# Fitting a nanobody to a bacterial YcfA family protein

The surface this nanobody covers on its target, a bacterial YcfA family protein, is a patch of helices and neighboring loop, where hydrophobic side chains lie among charged ones.

Target sequence: MKVRDVIRLLEQDGWYLSRTRGSHRQFKHSLKSGLVTVSGKLSDDLAIKTLRSIFKQAQLNKYLEEGDNN

Starting nanobody: QVQLQESGGGLVQPGGSLRLSCAASGFTISNAVLSWVRQAPGEGREWVSDIYPRFGVTFYADSVKGRFTIARDNVKNTLYLLMDSLKSDDTAVYYCARLDPRGPADGFGYDHWGQGTQVTVSS

Structure prediction before any mutation:
């Protein structure tokens, strides 16, 4: 999965680019707390450990808990 | 209560195929990250594959990429691992597990595990 593809998935989940410093991109979400950092060229492939970390930071493993009717 | 129950393990010859199942109860599998993790005799647990709740995203360990396929059936609330081209190195107990949805964004493991199903690849 390329950096470009990860960013598209984050944006589809409602994460938006908040700050860019060189190739380091910080994303925020209006409903989810925390930051997601994605680095590298858009065409770079990401290692599996990096992908799992980005997805966990994006709370893609907590989709129902954050959006559950509580 | 959250429960995970694996099945479908067994003895197969090298080059053979198996399908593992993981029946889930107490939560909807389409809303969680589920993983297959295996443990060979005398070794630690090795991550095999993930499936994510959003966008159908899947990840595989390099050791199984191209041979194993993770899938889920949301109607049956069941996770699968389709294993092809099995090798002796694939011999292990295979667990399904749910990634902890309440932990910090990084650094935490699974909150629930199944009991495991034995896969043995031997001639």
């Amino acid at each position: 999965m390329k950096v470009r593809d990860v960013i598209r998935l984050l944006e589809q989940d409602g994460w938006y680019l908040s700050r860019t410093r060189g190739s380091h991109r910080q994303f925020k979400h209006s409903l989810k707390s925390g930051l997601v950092t994605v680095s590298g060229k858009l065409s770079d492939d990401l290692a599996i450990k990096t992908l799992r970390s980005i997805f966990k930071q994006a709370q893609l493993n907590k989709y129902l808990e954050e959006g559950d009717n509580n | 209560q959250v429960q995970l129950q694996e099945s479908g393990g067994g003895l197969v010859q090298p080059g053979g195929s198996l399908r593992l199942s993981c029946a889930a109860s107490g939560f909807t599998i389409s809303n969680a990250v589920l993983s297959w993790v295996r443990q060979a005799p005398g070794e630690g647990r090795e991550w095999v594959s993930d499936i994510y709740p959003r966008f159908g995203v899947t990840f595989y360990a390099d050791s199984v990429k191209g041979r194993f396929t993770i899938a889920r059936d949301n109607v049956k609330n069941t996770l699968y691992l389709l294993m092809d081209s099995l090798k002796s190195d694939d011999t292990a107990v295979y667990y399904c597990a749910r990634l902890d949805p309440r932990g910090p964004a990084d650094g935490f493991g699974y909150d629930h595990w199944g009991q495991g199903t034995q896969v043995t690849v031997s001639s």

All structures and binding effects here are computed, not measured. Numbering is sequential along each chain, without an antibody scheme, and residues belong to the binder unless marked as the target's. Each step mutates the current lead, initially the starting nanobody, in its binding loops (CDRs).

## Step 1: Phe55Tyr + Pro101Leu + Ala105Gly

Phe55 in CDR2 rests against target Leu9 and Gln12. In CDR3, Pro101 grazes target Asn61, and Ala105 skims target Ser53, Lys56 and Gln57. What follows from changing all three?

Prediction: The modelled interface holds level, so the current lead stays. Tyr55 keeps the old contacts, reaches target Leu60 and hydrogen-bonds to target Asp13. Leu101 meets target Asn61, while Gly105 just brushes target Lys56. The added contacts bring no net gain.

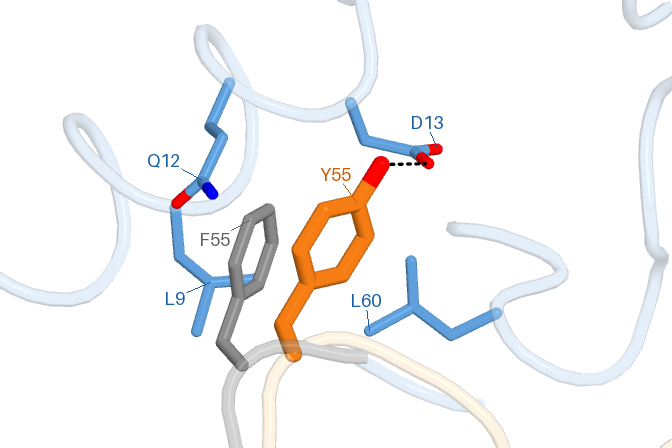
Phe55Tyr, with the old side chain gray, the new one orange, and target Leu9, Gln12, Asp13 and Leu60 blue. Here and below, any dashes link polar atoms that lie close in one sampled model; the discussion ignores those that don't recur across predictions.

## Step 2: Phe55Met + Arg102Ser

Can flexible methionine replace the ring lying on target Leu9 and Gln12, while CDR3's Arg102, which has no steady partner, becomes serine?

Prediction: The modelled interface deteriorates, and the binder cannot be placed reliably. Losing the flat aromatic surface may matter, though either mutation could be responsible.

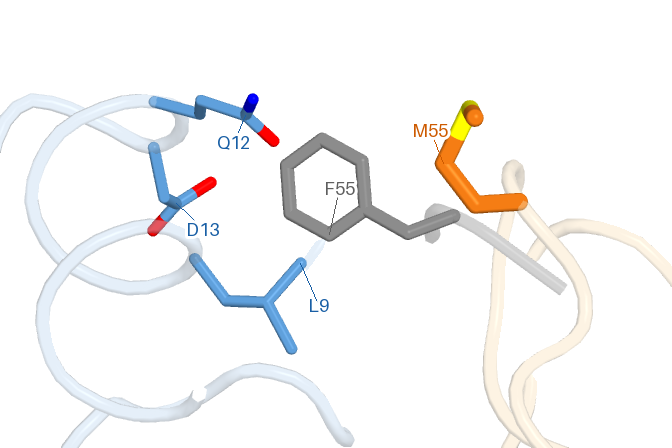
Phe55Met on the earlier pose, beside target Leu9, Gln12 and Asp13.

## Step 3: Phe55Asp + Ala105Asp

Phe55 covers target Leu9, and Ala105 lightly touches target Lys56. How do negative charges fare at both positions?

Prediction: The modelled interface deteriorates, leaving the pose uncertain. A carboxylate probably suits the target's leucine poorly, but its effect is not isolated.

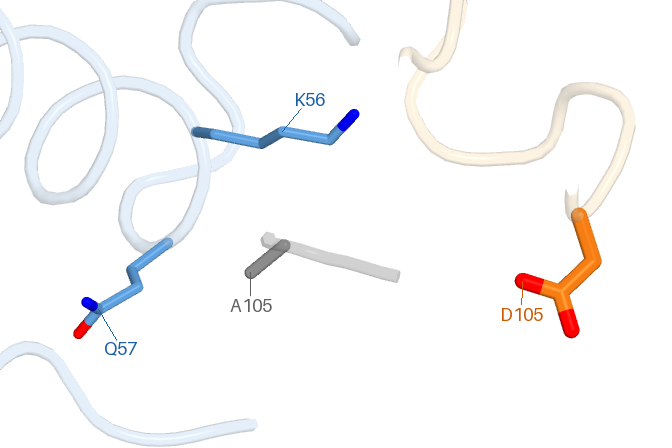
Ala105Asp on the earlier pose, near target Lys56 and Gln57.

## Step 4: Phe59Ile + Pro104Leu

CDR2's Phe59 lies across target Ile48, Leu51 and Phe55, while CDR3's Pro104 brushes target Lys56. What do branched aliphatic side chains do here?

Prediction: The modelled interface is about the same, and neither mutation is kept. Ile59 contacts target Arg52 instead, Leu104 has no steady partner, and Tyr52 gains target Leu60. Gains may offset losses.

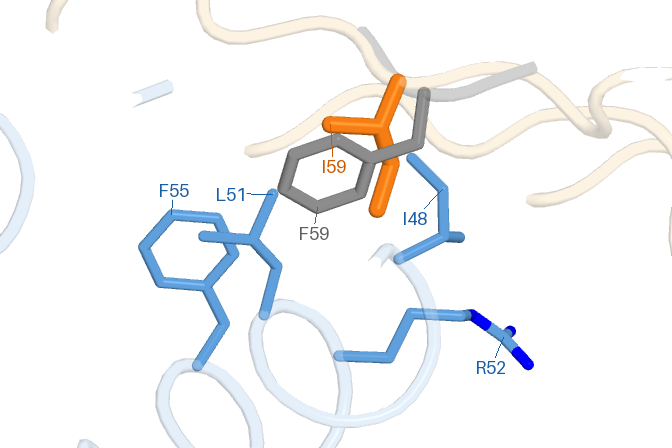
Phe59Ile with target Ile48, Leu51, Arg52 and Phe55.

## Step 5: Pro101Gln + Arg102Phe

Pro101 scarcely reaches target Asn61, and Arg102 makes no lasting contact. What if they become an amide and an aromatic residue?

Prediction: The modelled interface deteriorates, with no dependable pose. The sparse original contacts do not explain why.

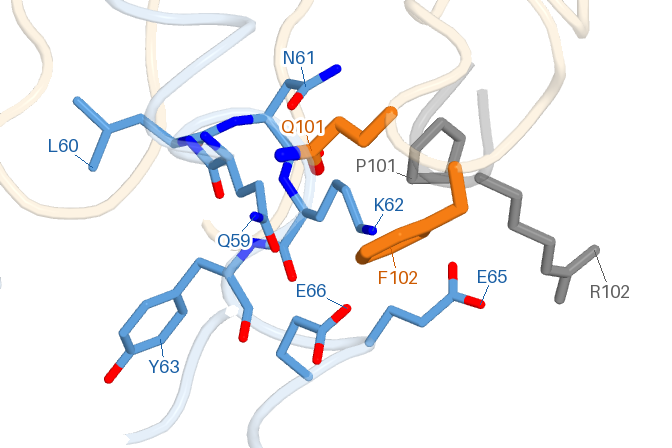
Pro101Gln + Arg102Phe on the earlier pose, by target residues including Asn61, Lys62 and Tyr63.

## Step 6: Tyr52Asp + Phe55Tyr

CDR2's Tyr52 leans on target Phe55, while the binder's own Phe55 meets target Leu9 and Gln12. What happens when the first turns acidic and the second gains a hydroxyl?

Prediction: The modelled interface deteriorates and placement becomes unclear. Since Tyr55 is tolerated in step 1, suspicion falls on losing the aromatic packing of Tyr52.

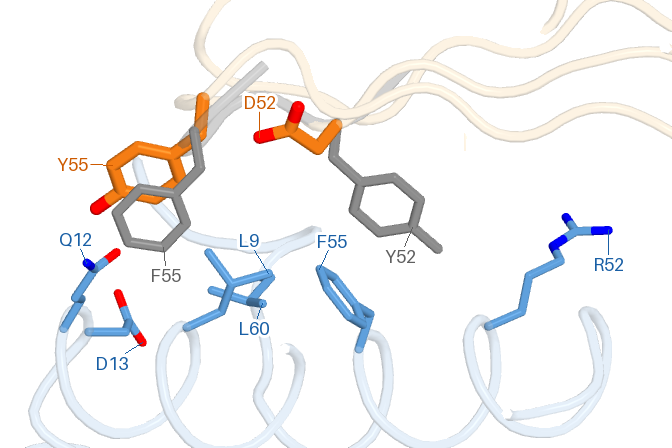
Tyr52Asp + Phe55Tyr on the earlier pose, near target Leu9, Asp13, Phe55 and Leu60.

## Step 7: Leu99Gln + Pro101Glu

CDR3's Leu99 has no regular partner, and Pro101 grazes target Asn61. Does a more polar loop make a difference?

Prediction: The modelled interface fares about equally, so the current lead stands. The binder adopts a different pose, with a backbone hydrogen bond between Glu101 and target Lys2, while Gln99 stays unengaged. Similar outcomes can hide different geometries.

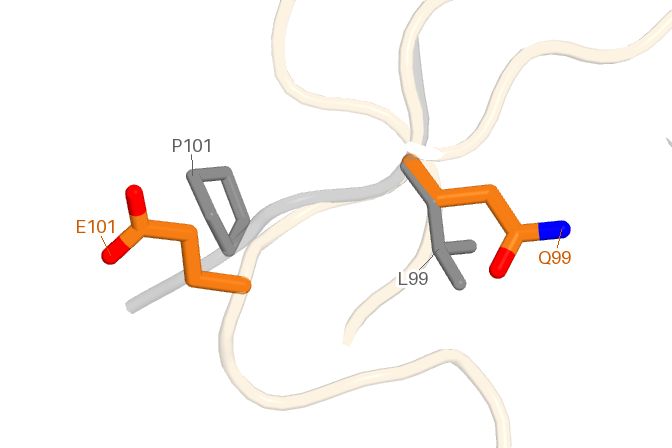
Leu99Gln + Pro101Glu, with the old binder laid onto the new pose and no target residue close enough to draw.

## Step 8: Pro53Leu + Phe55Ser + Gly109Glu

CDR2's Pro53 sits against target Tyr63, and Phe55 against target Leu9 and Gln12; CDR3's Gly109 lacks a steady contact. How do leucine, serine and glutamate compare?

Prediction: With these three, the modelled interface deteriorates and no convincing pose emerges. Small, polar serine plausibly cannot replace the ring's packing.

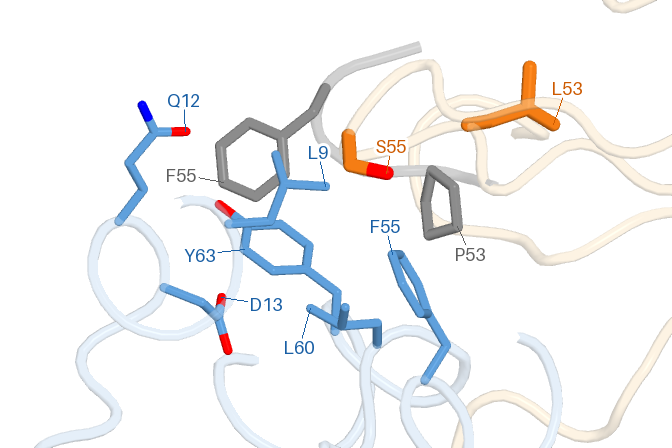
Pro53Leu + Phe55Ser on the earlier pose, near target Leu9, Phe55, Leu60 and Tyr63.

## Step 9: Asp50Thr + Gly109Asp + Tyr110Phe

Target Arg52 forms a salt bridge with CDR2's Asp50 and a hydrogen bond with CDR3's Tyr110. What if both bonding groups go, while unengaged Gly109 becomes acidic?

Prediction: The modelled interface deteriorates, and the binder's position is unresolved. Depriving the target's arginine of both polar partners is a likely cause.

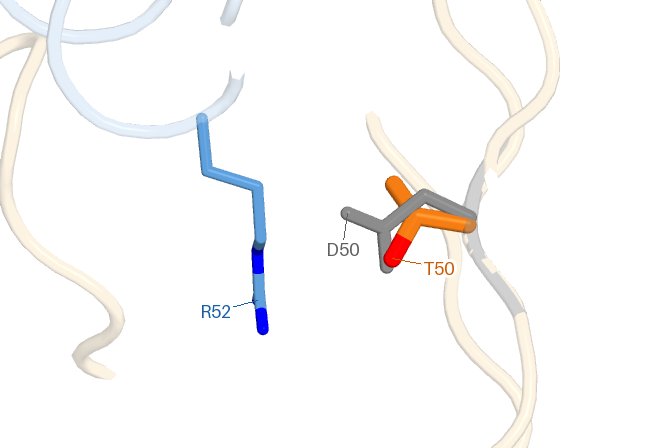
Asp50Thr on the earlier pose, beside target Arg52.

## Step 10: Pro53Leu + Phe55Ser

These mutations again alter the contacts with target Tyr63, Leu9 and Gln12. How do they behave with Gly109 left alone?

Prediction: Again the modelled interface deteriorates, without a trustworthy pose. The CDR2 pair is therefore enough to do harm, although its members remain unseparated.

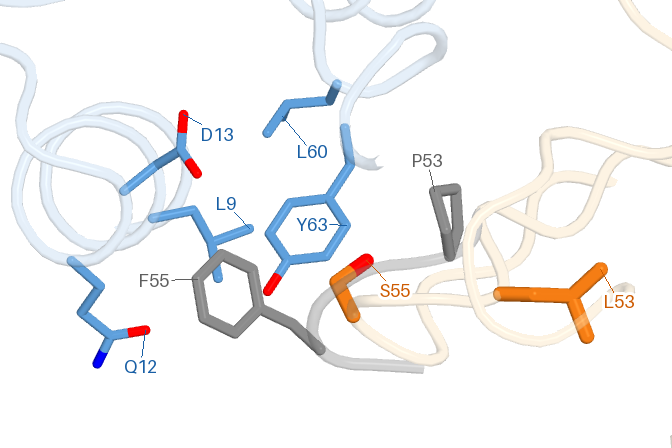
Pro53Leu + Phe55Ser on the earlier pose, by target Leu9, Gln12 and Tyr63.

## Step 11: Phe59Ile + Pro101Lys + Asp106Trp

Phe59 covers target Ile48, Leu51 and Phe55. In CDR3, Pro101 and Asp106 skim target Asn61 and Ser53, respectively. What comes of combining isoleucine with a positive charge and a bulky ring?

Prediction: The modelled interface deteriorates, and its geometry is uncertain. Step 4 tolerates Ile59, which tentatively implicates the CDR3 mutations.

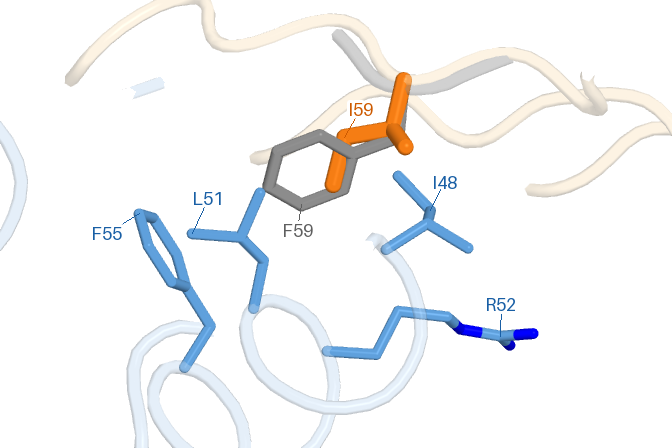
Phe59Ile on the earlier pose, facing target Ile48, Leu51, Arg52 and Phe55.

## Step 12: Tyr52Glu + Arg54Asn + Arg102His

Tyr52 touches target Phe55, while CDR2's Arg54 forms a salt bridge with target Asp13 and lies against target Tyr63. What results from replacing both, along with unpartnered Arg102?

Prediction: The modelled interface deteriorates, with no clear placement. Removing an aromatic contact and a charge pair together probably costs CDR2 its hold.

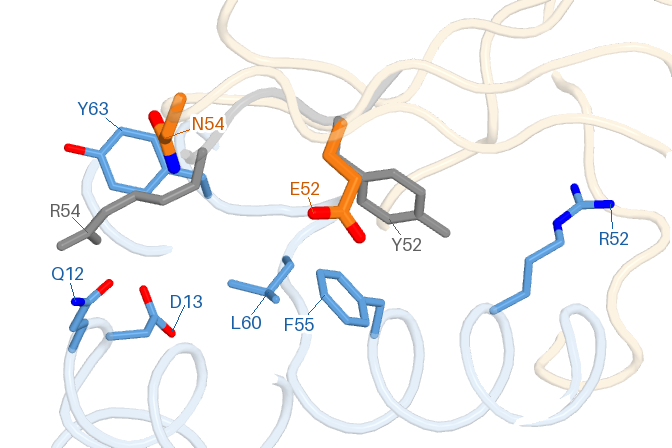
Tyr52Glu + Arg54Asn on the earlier pose, near target Asp13, Phe55 and Tyr63.

## Step 13: Asp50Gln + Phe55Asn

Can neutral amides stand in for the acid paired with target Arg52 and the ring on target Leu9 and Gln12?

Prediction: Here the modelled interface deteriorates, and the pose is doubtful. Amides offer neither a full charge nor a broad hydrophobic face, and either loss could matter.

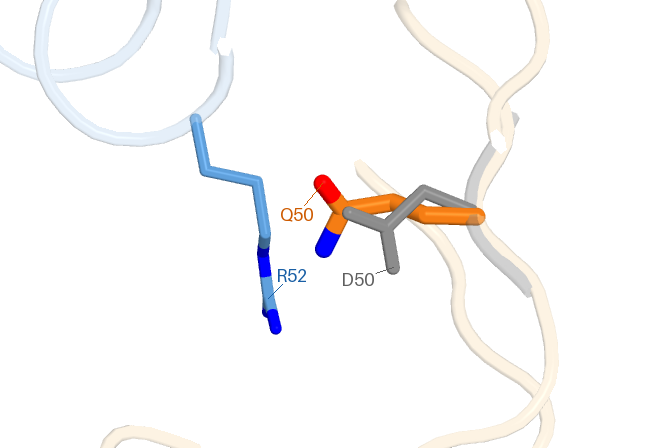
Asp50Gln on the earlier pose, next to target Arg52.

## Step 14: Arg54Ser + Phe55Ser + Phe108Met

Arg54 engages target Asp13 and Tyr63, Phe55 meets target Leu9 and Gln12, and CDR3's Phe108 rests on target Lys56. What do smaller side chains bring?

Prediction: The modelled interface deteriorates, leaving no reliable arrangement to inspect. The serines are probably too short to preserve CDR2's contacts; methionine's share is unknown.

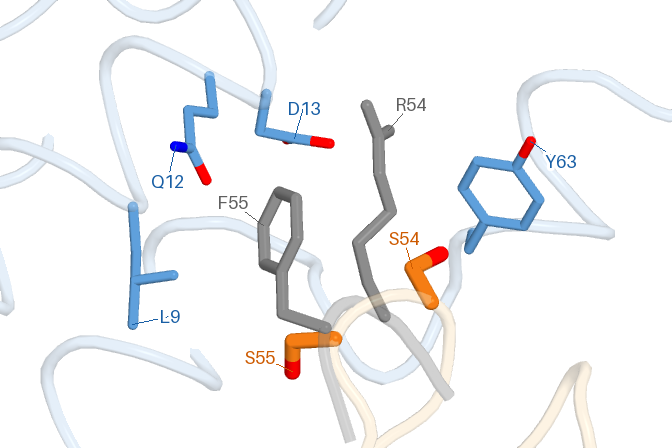
Arg54Ser + Phe55Ser on the earlier pose, with target Leu9, Gln12, Asp13 and Tyr63.

## Step 15: Tyr52Glu + Arg54Tyr + Leu99Thr

Tyr52 contacts target Phe55, Arg54 pairs with target Asp13, and Leu99 is unengaged. What if the tyrosine effectively moves to position 54, with glutamate and threonine at the other sites?

Prediction: The modelled interface deteriorates, and no pose is convincing. As in step 12, the lost ring contact and salt bridge are plausible causes.

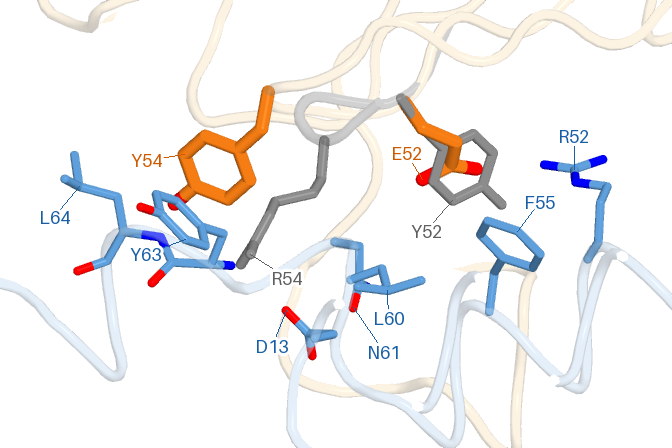
Tyr52Glu + Arg54Tyr on the earlier pose, near target Asp13, Phe55, Leu60 and Tyr63.

## Step 16: Arg102Gln + Gly107Ser

In CDR3, Arg102 has no stable partner and Gly107 just reaches target Lys56. How do two neutral, polar replacements fare?

Prediction: The modelled interface deteriorates, with placement uncertain. Direct contacts offer little explanation, though replacing glycine might restrict the loop's shape.

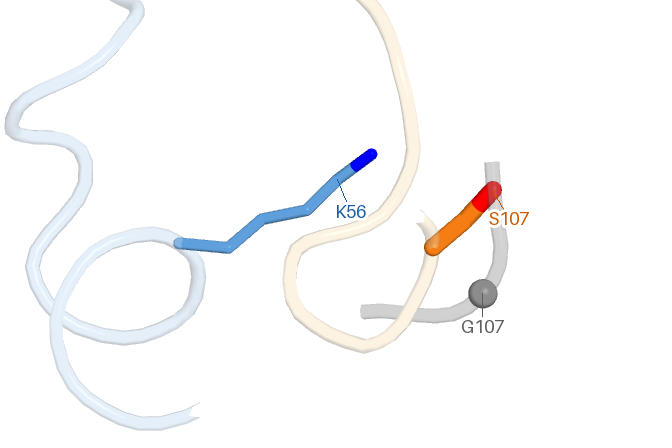
Gly107Ser on the earlier pose, beside target Lys56.

## Step 17: Arg102Tyr + Phe108Glu

What happens when unengaged Arg102 becomes aromatic and Phe108, lying along target Lys56, becomes acidic?

Prediction: The modelled interface is comparable, and the current lead remains. Tyr102 brushes target Lys56 and Lys62, Glu108 contacts target Lys49, and Pro101 gains a backbone hydrogen bond to target Asn61. These may compensate for the missing ring.

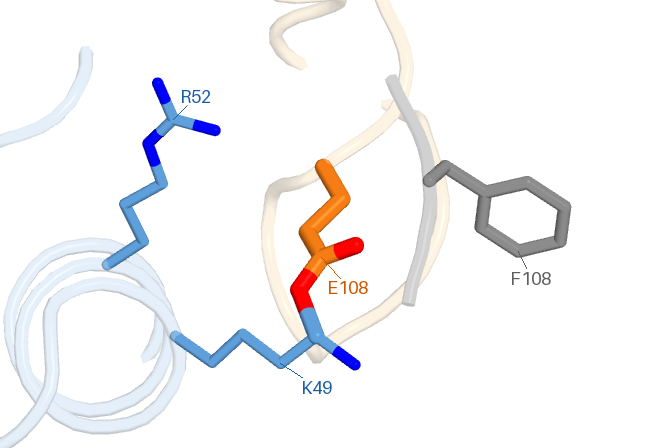
Phe108Glu near target Lys49 and Arg52, with the old binder laid onto the new pose.

## Step 18: Pro101Leu + Gly109Asp

Pro101 only grazes target Asn61, and Gly109 has no consistent contact. What does pairing a larger hydrophobic residue with an acid do?

Prediction: The modelled interface improves, making this the current lead. In a shifted pose, Leu101 nestles against target Lys56, Gln59 and Tyr63, while Asp109 finds no steady partner. Binder Phe55 trades target Gln12 for target Phe55, Phe108 gains target Ser53, Phe59 loses target Ile48, and Arg54 approaches the like charge of target Lys32.

Leucine's extra packing may help. However, Leu101 also appears in the neutral step 1 and Asp109 in the unfavorable step 9, so neither earns sole credit.

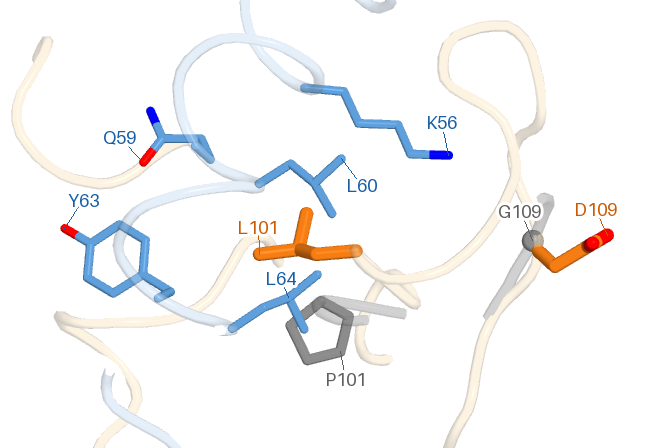
Pro101Leu + Gly109Asp near target Lys56, Gln59 and Tyr63, with the old binder laid onto the new pose.

## Step 19: Val33Ala + Pro53Val + Asp100Gly

In the current lead, CDR1's Val33 and CDR2's Pro53 skim target Gln59, and CDR3's Asp100 brushes target Lys56. What follows from trimming two side chains and replacing the proline?

Prediction: The modelled interface improves greatly, and all three mutations are kept. The pose shifts again: Ala33 sits against target Asn61, to which Gly100 and Leu99 make backbone hydrogen bonds. Tyr52 and Phe55 reach target Leu60, while Val53 has no steady contact.

Arg54 leaves target Lys32, possibly easing repulsion. Tyr52 loses a hydrogen bond to the backbone of target Arg52, and binder Phe55 parts from target Phe55. The smaller residues may let the backbone approach the target's loop, but no mutation's contribution is isolated.

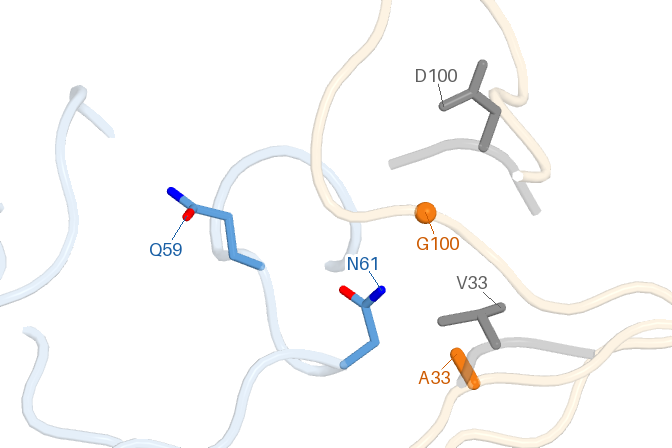
Val33Ala + Asp100Gly with target Gln59 and Asn61.

## The resulting design

The best design overall carries Val33Ala + Pro53Val + Asp100Gly + Pro101Leu + Gly109Asp. Its modelled interface is far better than the starting one and is predicted with moderate confidence.

Final sequence: QVQLQESGGGLVQPGGSLRLSCAASGFTISNAALSWVRQAPGEGREWVSDIYVRFGVTFYADSVKGRFTIARDNVKNTLYLLMDSLKSDDTAVYYCARLGLRGPADGFDYDHWGQGTQVTVSS

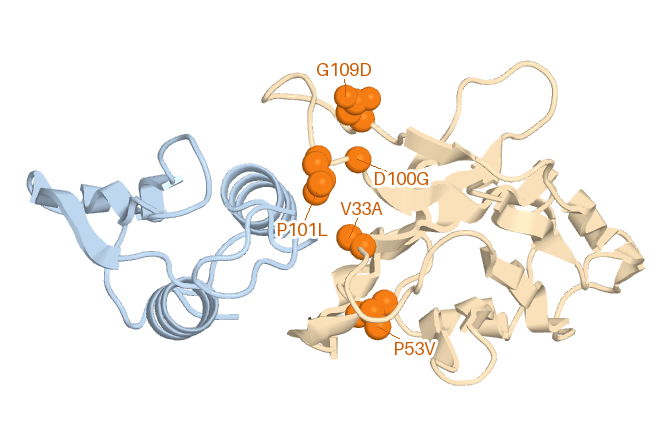
The final complex, with the target pale blue, the binder pale orange and side chains that differ from the start as orange spheres.

## What this target wants from a binder

The predictions favor a hydrophobic CDR2 surface flanked by complementary charges. Tyr52, Val57 and Phe59 gather around target Phe55, while an aromatic residue at binder position 55 covers target Leu9 and Leu60. Acidic Asp50 pairs with target Arg52, which framework Trp47 and CDR3's Phe108 also contact, and basic Arg54 pairs with target Asp13.

Around target Asn61, they favor the combination of small residues at 33 and 100, leucine at 101, and backbone hydrogen bonds from 99 and 100. Positions 53, 59 and 108 accept replacements in some combinations.

Designs that put small or polar nonaromatic residues at 52 or 55, or remove the charge at 50 or 54, are consistently disfavored. Those mutations always come with others, but the predictions suggest avoiding them, keeping CDR2's rings and salt bridges while giving the binder's backbone room to meet the target's loop.